# Mutating an antibody Fv against a phage tail assembly protein

The target was a phage tail assembly protein from Caulobacteraceae, possibly a single domain of it.

Target sequence: MTDTVFTTVEFEEGFKRGDETITKVQLRRPMAGELRGLSTMDVIRQEYAAIEKLTPRISMPALTIADVANLSAPDFLELGNAIADFFMSRQSREKAGL

The binder was an antibody Fv, with its heavy and light chains each numbered sequentially.

Starting design: VH: QVQLQQSGAELVKPGASVKLSCKASGYTSSFNFIYWVKQRPGQGLEWIGEILPELDTTNFNEKFKSKATLTVDKSSSTAYMQLSSLTSEDSAVYYCTRRNYYFYWGQGTLVTVSA VL: DIQMTQSPASLSVSVGETVTITCRASENAYLQLAWYQQKQGKSPQLLVYAVYVLKDGVPSRFSGSGSGTQYSLKINSLQSEDFGSYYCQHRASGRLTFGGGTKLEIK

Folding the sequences together gives this model.
């Protein structure tokens, strides 16, 4: 199965970059280097520290840790869901009956 | 929109086992984490365990590790919790709840353990 | 494991009063804090998720606030239908942690 290599997250409120409010961010599928120091289970569970640390490594435009910390709660949840989805293989989805 | 339908009330004898069901329906775009929660009459909410069917993993509150077994039947989208060696302390309402952005709760299943 | 200390355990108040219920976490809860109302004989009903976001259909007299280790649910101008039990909830490391609950009684 070919997993998604890139995905777009649409933020409701977004974050500021200069005079702009950015509401669309592209994420790339994390590679081993981006996952260094992270537990895969923590990412799948969307643990705050894991999402905060991983997001700057894979987002375009890159969010800083401060940007992640200042996201609205719904925007943070959308971000976490999009990240966790990279880890769901086709086979795993079929096993879960999704 | 996620819906959870739990099985009906159970009246069981001490020492027996009971298997409670939680049928999920509706849309989900994320991992299907399912949690079970216990509430004794007039008491608070107590987490029992978590099951993630996509990776065949479970995680338990240590208090319930030898009491509860969690499984999923993927063909029917139904989660199960089996409670073993029942005592009066197991008389409670048992909830399933599924995480999708926030938690969606089933209606609960009353288990009464009586001689 | 994170502990959630909820206070007060019970509260007797009149209709029209303002009520505040608090949950203190033993460590940072990182915006993963929800509030539920439970009527006797019913399942918990979500009021607030992500600290301050009201679930659709929840009256605006309810509000959540907090950060770090301190969180609150406020009920302005209490109505008779607001009596029942209230619980905060946190999730981390695959665990759900509930506050001990607050029984709100109408005086």
């Amino acid at each position: 199965m070919t997993d998604t290599v890139f995905t777009t997250v649409e933020f409701e409120e977004g974050f500021k970059r200069g005079d702009e409010t950015i509401t669309k961010v592209q994420l790339r599928r994390p590679m081993a280097g981006e996952l260094r120091g992270l537990s895969t289970m923590d990412v799948i569970r969307q643990e705050y520290a894991a999402i905060e640390k991983l997001t700057p490594r894979i987002s375009m435009p890159a969010l800083t840790i401060a940007d992640v910390a200042n996201l609205s709660a719904p925007d943070f949840l959308e971000l976490g869901n999009a990240i966790a989805d990279f880890f769901m293989s086709r086979q795993s989805r079929e096993k879960a009956g999704l | 929109q996620v819906q959870l339908q739990q099985s009906g009330a159970e009246l069981v004898k001490p020492g027996a086992s009971v298997k409670l069901s939680c049928k999920a329906s509706g849309y989900t775009s994320s991992f299907n984490f399912i949690y079970w929660v216990k509430q004794r009459p007039g008491q608070g909410l107590e987490w029992i365990g978590e099951i993630l069917p996509e990776l065949d993993t479970t995680n338990f509150n240590e208090k319930f590790k030898s009491k509860a077994t969690l499984t999923v039947d993927k063909s029917s989208s139904t989660a199960y919790m089996q409670l073993s060696s029942l005592t009066s302390e197991d008389s409670a309402v048992y909830y399933c709840t599924r995480r999708n952005y926030y938690f969606y709760w089933g209606q609960g299943t009353l288990v009464t353990v009586s001689a | 494991d994170i502990q959630m200390t909820q206070s007060p355990a019970s509260l007797s108040v009149s209709v029209g009063e303002t009520v505040t219920i608090t949950c203190r976490a033993s460590e940072n809860a990182y915006l993963q804090l929800a509030w539920y109302q439970q009527k006797q004989g019913k399942s918990p009903q979500l009021l607030v998720y992500a600290v301050y976001v009201l679930k659709d259909g929840v009256p605006s007299r309810f509000s959540g606030s907090g950060s770090g280790t301190q969180y609150s649910l406020k009920i302005n101008s209490l109505q008779s239908e607001d009596f029942g039990s209230y619980y905060c909830q946190h999730r981390a490391s695959g665990r759900l942690t509930f506050g001990g609950g607050t029984k709100l009684e109408i005086k």

The site was largely helical and drew on two stretches of the target, Met41 to Tyr48 and Ser72 to Ala96, which mixed hydrophobic and charged side chains. All structures and binding effects described here were computed, not measured. Each mutant was made from, and compared with, the best design so far, called the working design.

## 1. Heavy Glu50Gly

Replacing heavy Glu50 with glycine greatly reduced predicted binding. The glutamate, in CDR-H2, had formed a salt bridge with target Arg45, and glycine had no side chain to offer in its place. The mutant could not be placed reliably on the target, which suggested that the charge pair helped to anchor the complex. The starting design remained the working design.

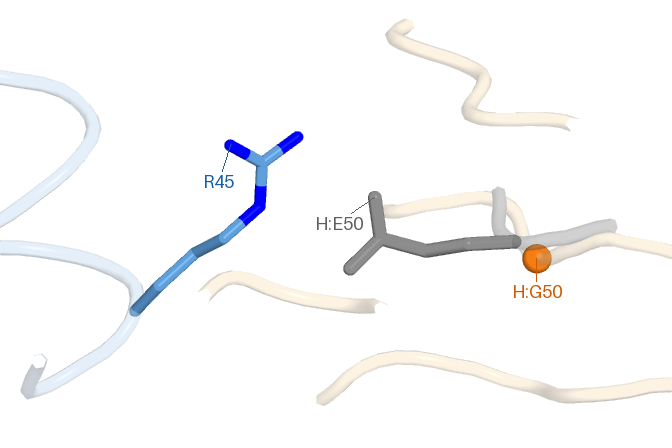
Heavy Glu50Gly laid onto the earlier pose beside target Arg45, with the old side chain in gray, the new residue in orange and target residues in blue. Throughout, dashed lines are the polar contacts of just the one model drawn; the discussion ignores those that don't recur across predictions.

## 2. Light Val53Ile

Predicted affinity fell when light Val53 became isoleucine. Both residues rested against target Pro74 from CDR-L2, so the extra carbon found no new partner. The contacts did not explain the decline, and valine was retained.

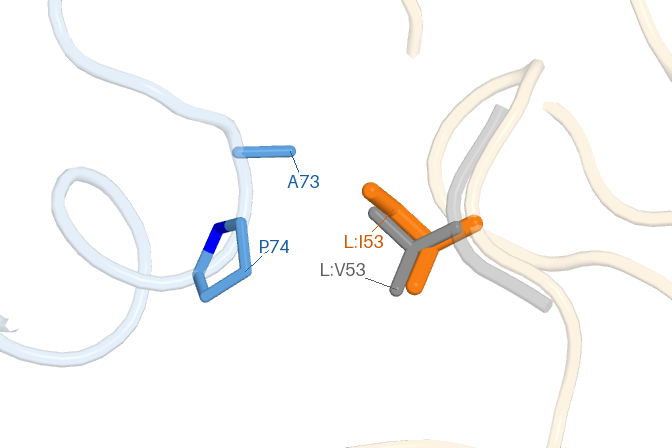
Light Val53Ile with target Ala73 and Pro74.

## 3. Heavy Leu52Asn and light Ala50Thr

Heavy Leu52Asn together with light Ala50Thr was strongly disfavored by the calculation. Heavy Leu52, in CDR-H2, had only grazed target Met41 and Ile44, while light Ala50, in CDR-L2, had packed against target Ala73. No dependable binding arrangement emerged for the mutant. Both mutations put polar groups near nonpolar surface, a possible cost, but their effects could not be separated. Neither was kept.

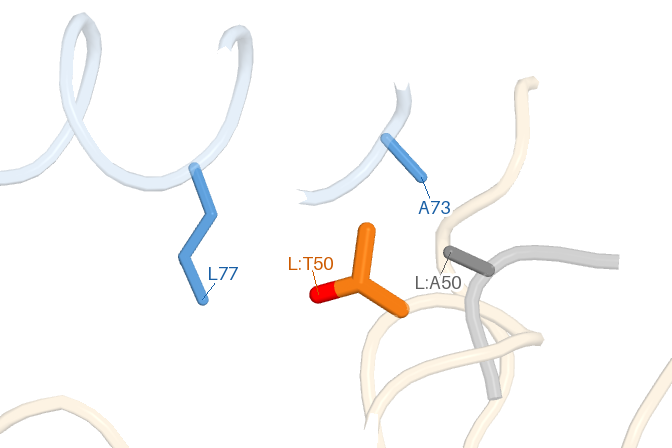
Light Ala50Thr with target Ala73 and Leu77.

## 4. Heavy Thr57Leu and light Tyr30Leu

Combining heavy Thr57Leu with light Tyr30Leu weakened predicted binding. In CDR-H2, leucine packed against target Met41, which threonine had scarcely reached. In CDR-L1, however, leucine made no lasting contact where tyrosine had lain against target Tyr48. The binder shifted, and heavy Tyr101 lost its packing on target Leu77. These losses may have outweighed the gain, and the pair was discarded.

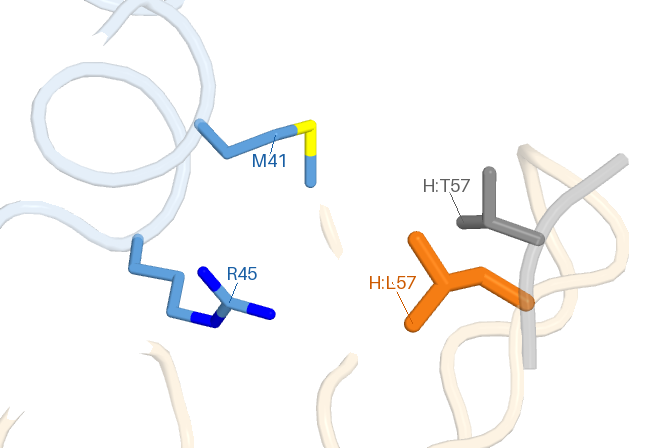
Heavy Thr57Leu with target Met41 and Arg45.

## 5. Heavy Glu50Lys

The charge reversal heavy Glu50Lys was predicted to be deleterious. The salt bridge to target Arg45 disappeared, and the binder adopted a different pose in which lysine paired with target Glu78. A new salt bridge was therefore no assurance of a better complex, and glutamate stayed.

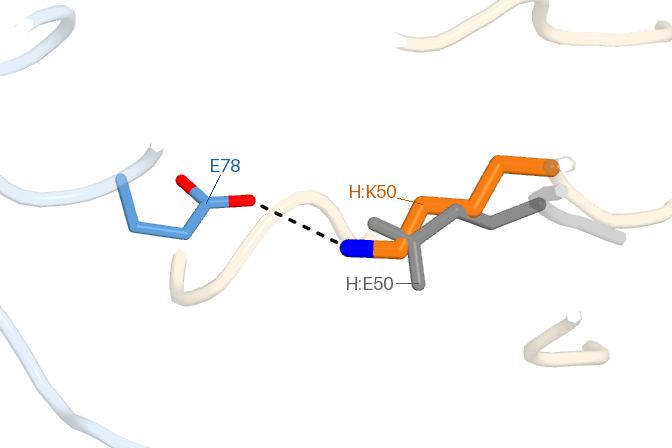
Heavy Glu50Lys with target Glu78, the old binder laid onto the new pose.

## 6. Heavy Glu50Thr

With heavy Glu50Thr, predicted binding was reduced. Threonine, short and uncharged, could not reproduce the salt bridge with target Arg45. It packed instead on target Met88 in another binding orientation, again suggesting that glutamate held the original one in place. The mutation was dropped.

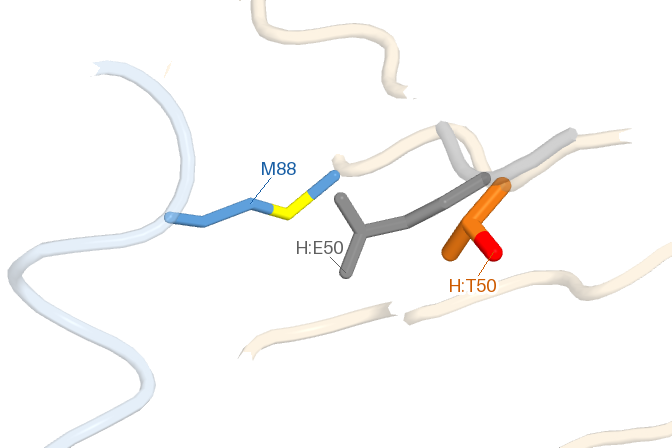
Heavy Glu50Thr with target Met88, the old binder laid onto the new pose.

## 7. Heavy Glu50Ile

Heavy Glu50Ile caused a steep fall in predicted affinity and was rejected. Isoleucine offered target Arg45 hydrocarbon in place of a carboxylate, and the binder's position became uncertain. Tiny, basic, polar and hydrophobic replacements had all fared worse than glutamate, so the negative charge was probably what mattered.

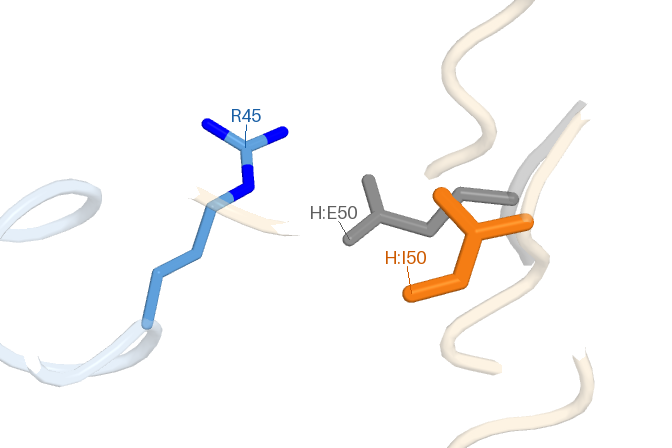
Heavy Glu50Ile laid onto the earlier pose beside target Arg45.

## 8. Heavy Glu54Leu

The calculation disfavored heavy Glu54Leu. Although charged, this CDR-H2 glutamate had packed against target Met88, Ser92 and Ala96, whereas leucine only brushed target Phe87. Heavy Phe31 also lost contact with target Ile44. The branched side chain apparently fitted less well despite being more hydrophobic, and it was not adopted.

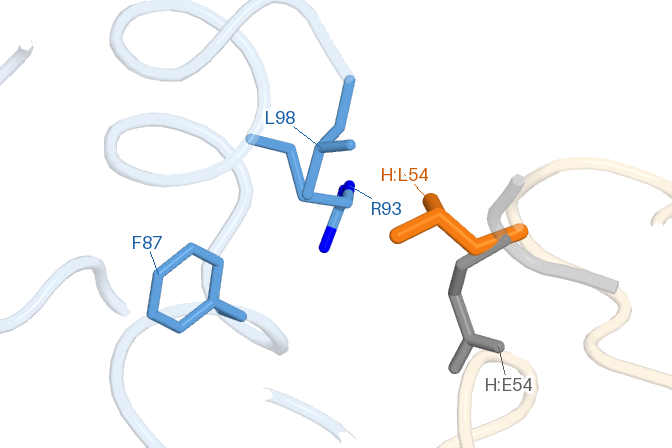
Heavy Glu54Leu with target Phe87, Arg93 and Leu98, the old binder laid onto the new pose.

## 9. Light Gly94Ser

Light Gly94Ser left predicted binding essentially unchanged. Glycine, in CDR-L3, had lain at the fringe of target Arg45 and Glu47; serine packed on Arg45 and hydrogen-bonded to Glu47 through its backbone. As the binder shifted, heavy Tyr101 exchanged target Leu77 for Asn81, and light Val51 reached target Ala73. Light Arg91 and Ser93, however, lost their hydrogen bonds to target Arg45 and Glu47, respectively. Gains and losses seemed to cancel, and glycine remained.

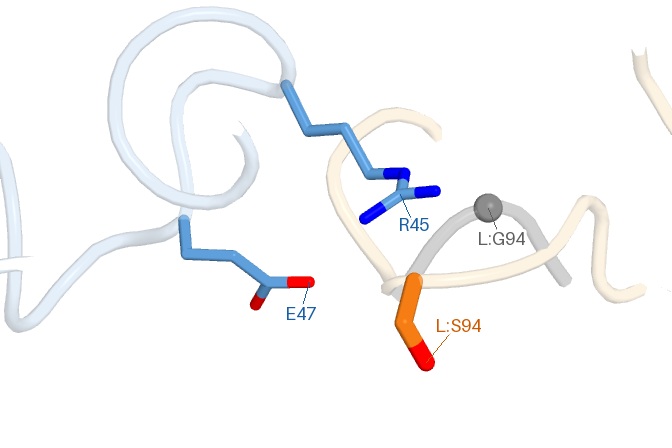
Light Gly94Ser with target Arg45 and Glu47.

## 10. Heavy Glu50Asp and Tyr101Gln

Predicted binding was weaker for heavy Glu50Asp combined with heavy Tyr101Gln. Aspartate preserved the salt bridge to target Arg45, and light Gly94 gained a backbone hydrogen bond to target Glu47. In CDR-H3, tyrosine had packed on target Leu77 and Glu78 and hydrogen-bonded to the latter, but glutamine held no consistent contact. That loss was the likelier cause, although neither mutation was tested alone. Both were set aside.

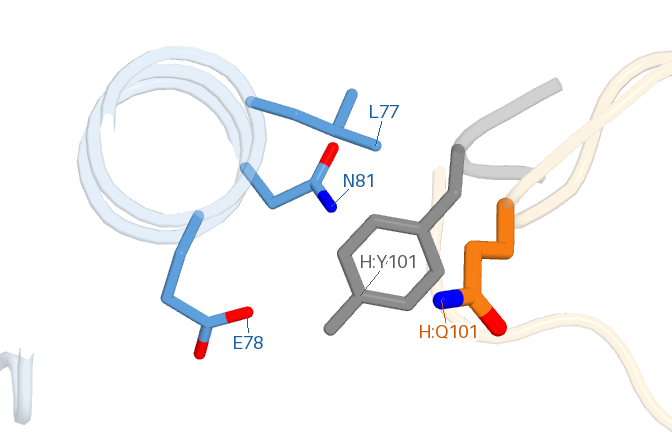
Heavy Tyr101Gln with target Leu77, Glu78 and Asn81.

## 11. Heavy Tyr101Pro

Heavy Tyr101Pro lowered predicted affinity and was not retained. Proline still packed against target Leu77 but, having no hydrogen-bond donor, could not replace the tyrosine's bond to target Glu78. Packing on the leucine alone appeared insufficient, though proline may also have constrained the loop.

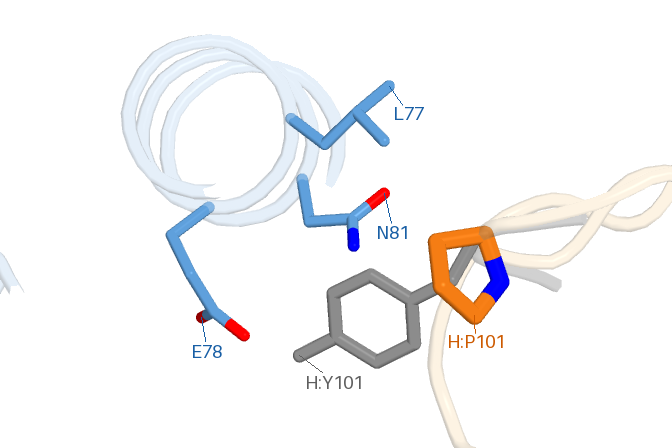
Heavy Tyr101Pro with target Leu77, Glu78 and Asn81.

## 12. Heavy Tyr101Arg

Heavy Tyr101Arg improved predicted binding. The tyrosine's packing and hydrogen bond gave way to a salt bridge with target Glu78, and light Tyr52 gained a hydrogen bond to target Glu13. Arginine's long, positively charged side chain probably complemented the carboxylate better than a neutral hydroxyl had. This mutant became the working design.

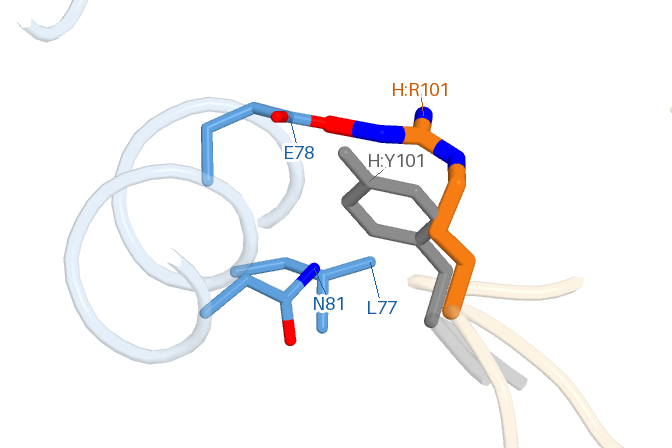
Heavy Tyr101Arg with target Leu77, Glu78 and Asn81.

## 13. Light Ala92Arg

Predicted affinity rose with light Ala92Arg, which was carried forward. Like alanine, this CDR-L3 arginine made only glancing contact with target Glu47. Elsewhere, light Leu31 gained packing on target Phe76, while heavy Arg99 and light Tyr52 made hydrogen bonds to the backbones of target Arg45 and Ala73, respectively. Heavy Phe33 lost contact with target Met41, and light Ala50 with target Ala73 and Pro74. Longer-range attraction to Glu47 may have helped, but the contacts gave no clear explanation.

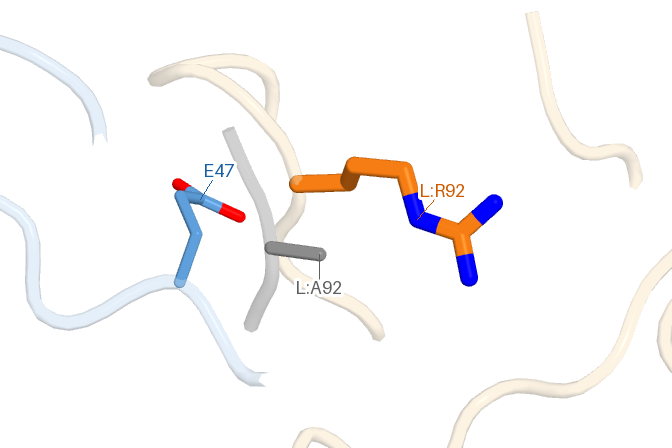
Light Ala92Arg with target Glu47.

## 14. Heavy Arg99Phe and light Leu31Ile

The pairing of heavy Arg99Phe with light Leu31Ile was predicted to be beneficial. In CDR-H3, phenylalanine gave up the hydrogen bond to the backbone of target Arg45 and made no persistent contact of its own. In CDR-L1, isoleucine packed on target Phe76 and Leu77, where leucine had touched Ala73 and Phe76. Heavy Asn100 gained a hydrogen bond to target Asn81, and light Arg91 lost its salt bridge with target Glu47. A closer hydrophobic fit or a resettled CDR-H3 could have contributed, but neither mutation could be credited alone. Both entered the working design.

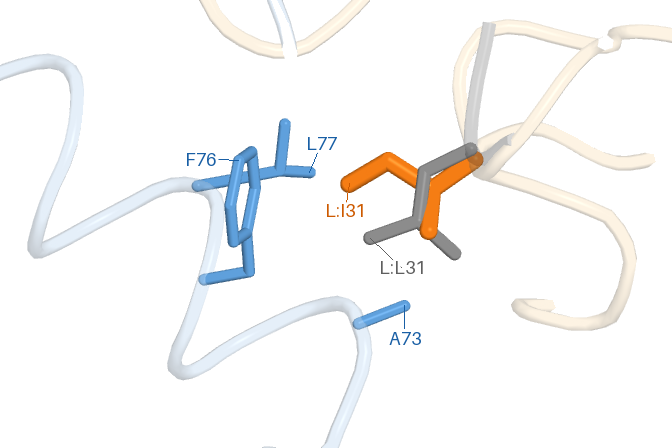
Light Leu31Ile with target Ala73, Phe76 and Leu77.

## 15. Heavy Phe33Glu and Arg101Leu

Heavy Phe33Glu with heavy Arg101Leu made predicted binding much weaker. In CDR-H1, glutamate still touched target Arg45, though without a salt bridge, and lost the phenylalanine's packing on target Ile44. Leucine packed on target Leu77, Glu78 and Asn81 but could not pair with the charge of Glu78. Heavy Glu54 gained a hydrogen bond to target Ser92, while heavy Phe31 came away from target Ile44, Phe87 and Met88. Losing both hydrophobic packing and a charge pair probably explained the size of the effect. The mutant was discarded.

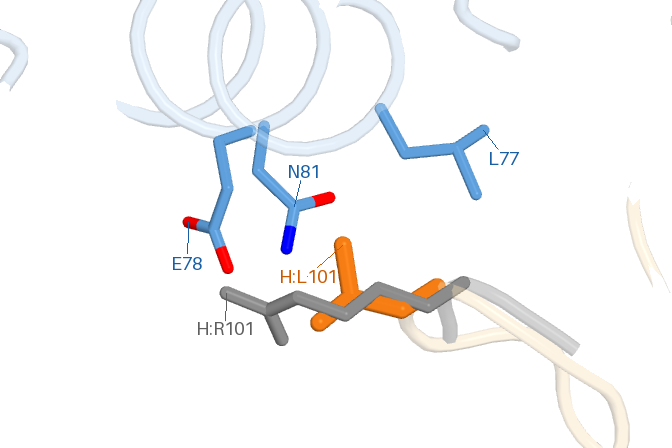
Heavy Arg101Leu with target Leu77, Glu78 and Asn81.

## 16. Light Val53Ile and Arg91Tyr

Predicted binding was reduced when light Val53Ile accompanied light Arg91Tyr. Isoleucine reached target Ala73 as well as Pro74, but tyrosine, in CDR-L3, merely skimmed target Arg45 and Glu47 and lost the arginine's hydrogen bond to the Arg45 backbone. Heavy Leu52 gained packing on target Met41, and light Gln32 hydrogen-bonded to target Glu47 and Tyr48. Meanwhile, heavy Asn100 lost its bond to target Asn81, and light Tyr52 left target Ala73. Because Val53Ile had been disfavored alone, the tyrosine's share was unclear. Neither was kept.

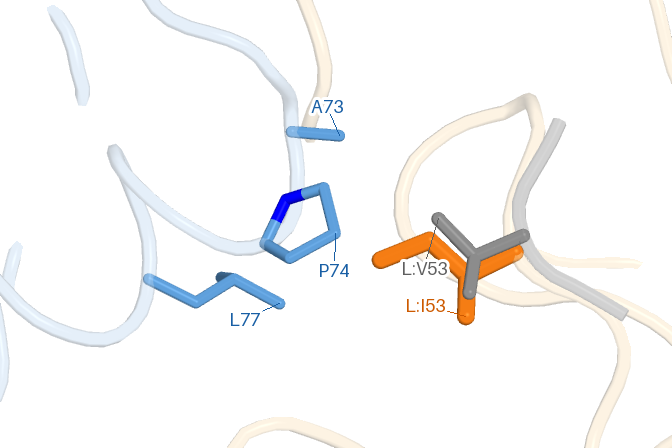
Light Val53Ile with target Ala73, Pro74 and Leu77.

## 17. Heavy Phe31Tyr and Phe33Leu

The CDR-H1 mutations heavy Phe31Tyr and Phe33Leu were jointly disfavored by the calculation. Tyrosine kept target Ile44 and Ala84 and added Gln46, but lost Phe87 and Met88. Leucine preserved contact with target Ile44 and Arg45. Heavy Ser30 gained a hydrogen bond to target Asp85, and heavy Leu52 packed on target Met41 and Ile44. The tyrosine hydroxyl may have suited the hydrophobic patch poorly, although the smaller leucine could also have contributed. Both phenylalanines stayed.

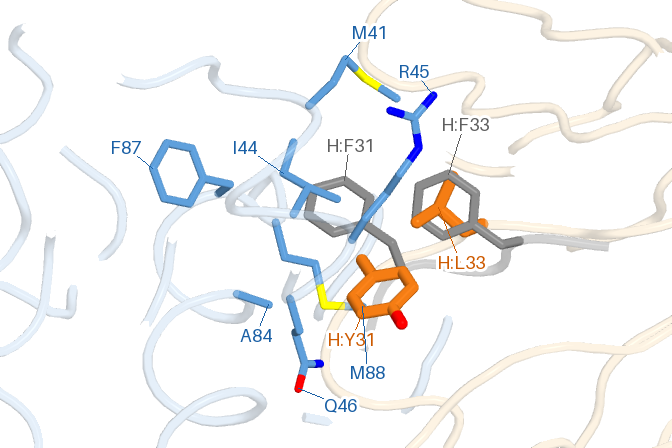
Heavy Phe31Tyr and Phe33Leu with target residues including Ile44, Arg45, Phe87 and Met88.

## 18. Light Ser93Gly

Light Ser93Gly was predicted to be about neutral. This CDR-L3 position hydrogen-bonded to target Glu47 through its backbone, which glycine did as well. The side chain thus seemed dispensable, but with no gain from removing it, serine was retained.

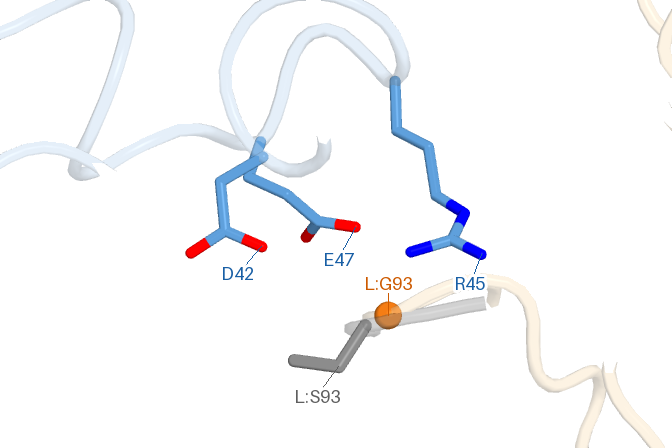
Light Ser93Gly with target Asp42, Arg45 and Glu47.

## The final design and the target's preferences

The best design was mutant 14, which carried heavy Arg99Phe and Tyr101Arg with light Leu31Ile and Ala92Arg. Its predicted binding was much stronger than that of the starting design, and its interface was modelled with confidence.

Final design: VH: QVQLQQSGAELVKPGASVKLSCKASGYTSSFNFIYWVKQRPGQGLEWIGEILPELDTTNFNEKFKSKATLTVDKSSSTAYMQLSSLTSEDSAVYYCTRFNRYFYWGQGTLVTVSA VL: DIQMTQSPASLSVSVGETVTITCRASENAYIQLAWYQQKQGKSPQLLVYAVYVLKDGVPSRFSGSGSGTQYSLKINSLQSEDFGSYYCQHRRSGRLTFGGGTKLEIK

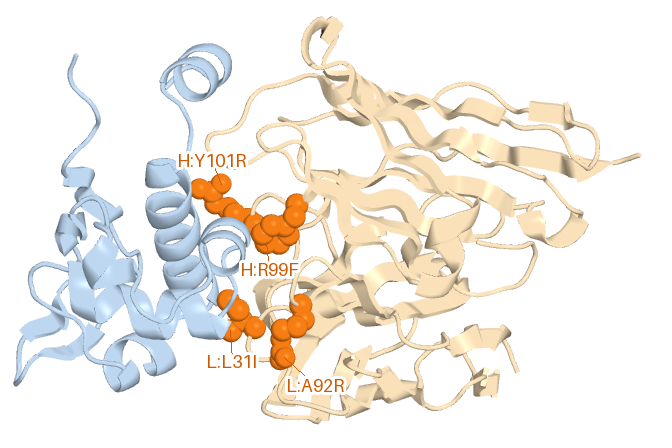
The final complex, with the target in pale blue, the binder in pale orange and side chains that differ from the start as orange spheres.

The predictions most clearly favored complementary charges: an acid at heavy 50 facing target Arg45, and arginine at heavy 101 facing target Glu78. Arginine was also preferred to alanine at light 92, near target Glu47, without a direct salt bridge.

Around these, the favored design supplied nonpolar packing. Heavy Phe31 covered target Ile44, Ala84, Phe87 and Met88, and heavy Phe33 lay on Ile44 and Arg45. Light Tyr30 met target Tyr48, light Ile31 met Phe76 and Leu77, and light Val53 met Pro74. Hydrogen bonds joined heavy Asn100 to target Asn81 and light Arg91 to the backbone of target Arg45. Apart from Val53, support for these side chains came from contacts and paired mutations, so it was less direct. Light 93 and 94 each tolerated glycine or serine.

The calculations argued against removing or reversing the charge at heavy 50, leaving target Glu78 without a polar partner, or disturbing the heavy-chain phenylalanines on the hydrophobic patch. They also discouraged adding hydrophobicity without a better fit, as with leucine at heavy 54 or isoleucine at light 53.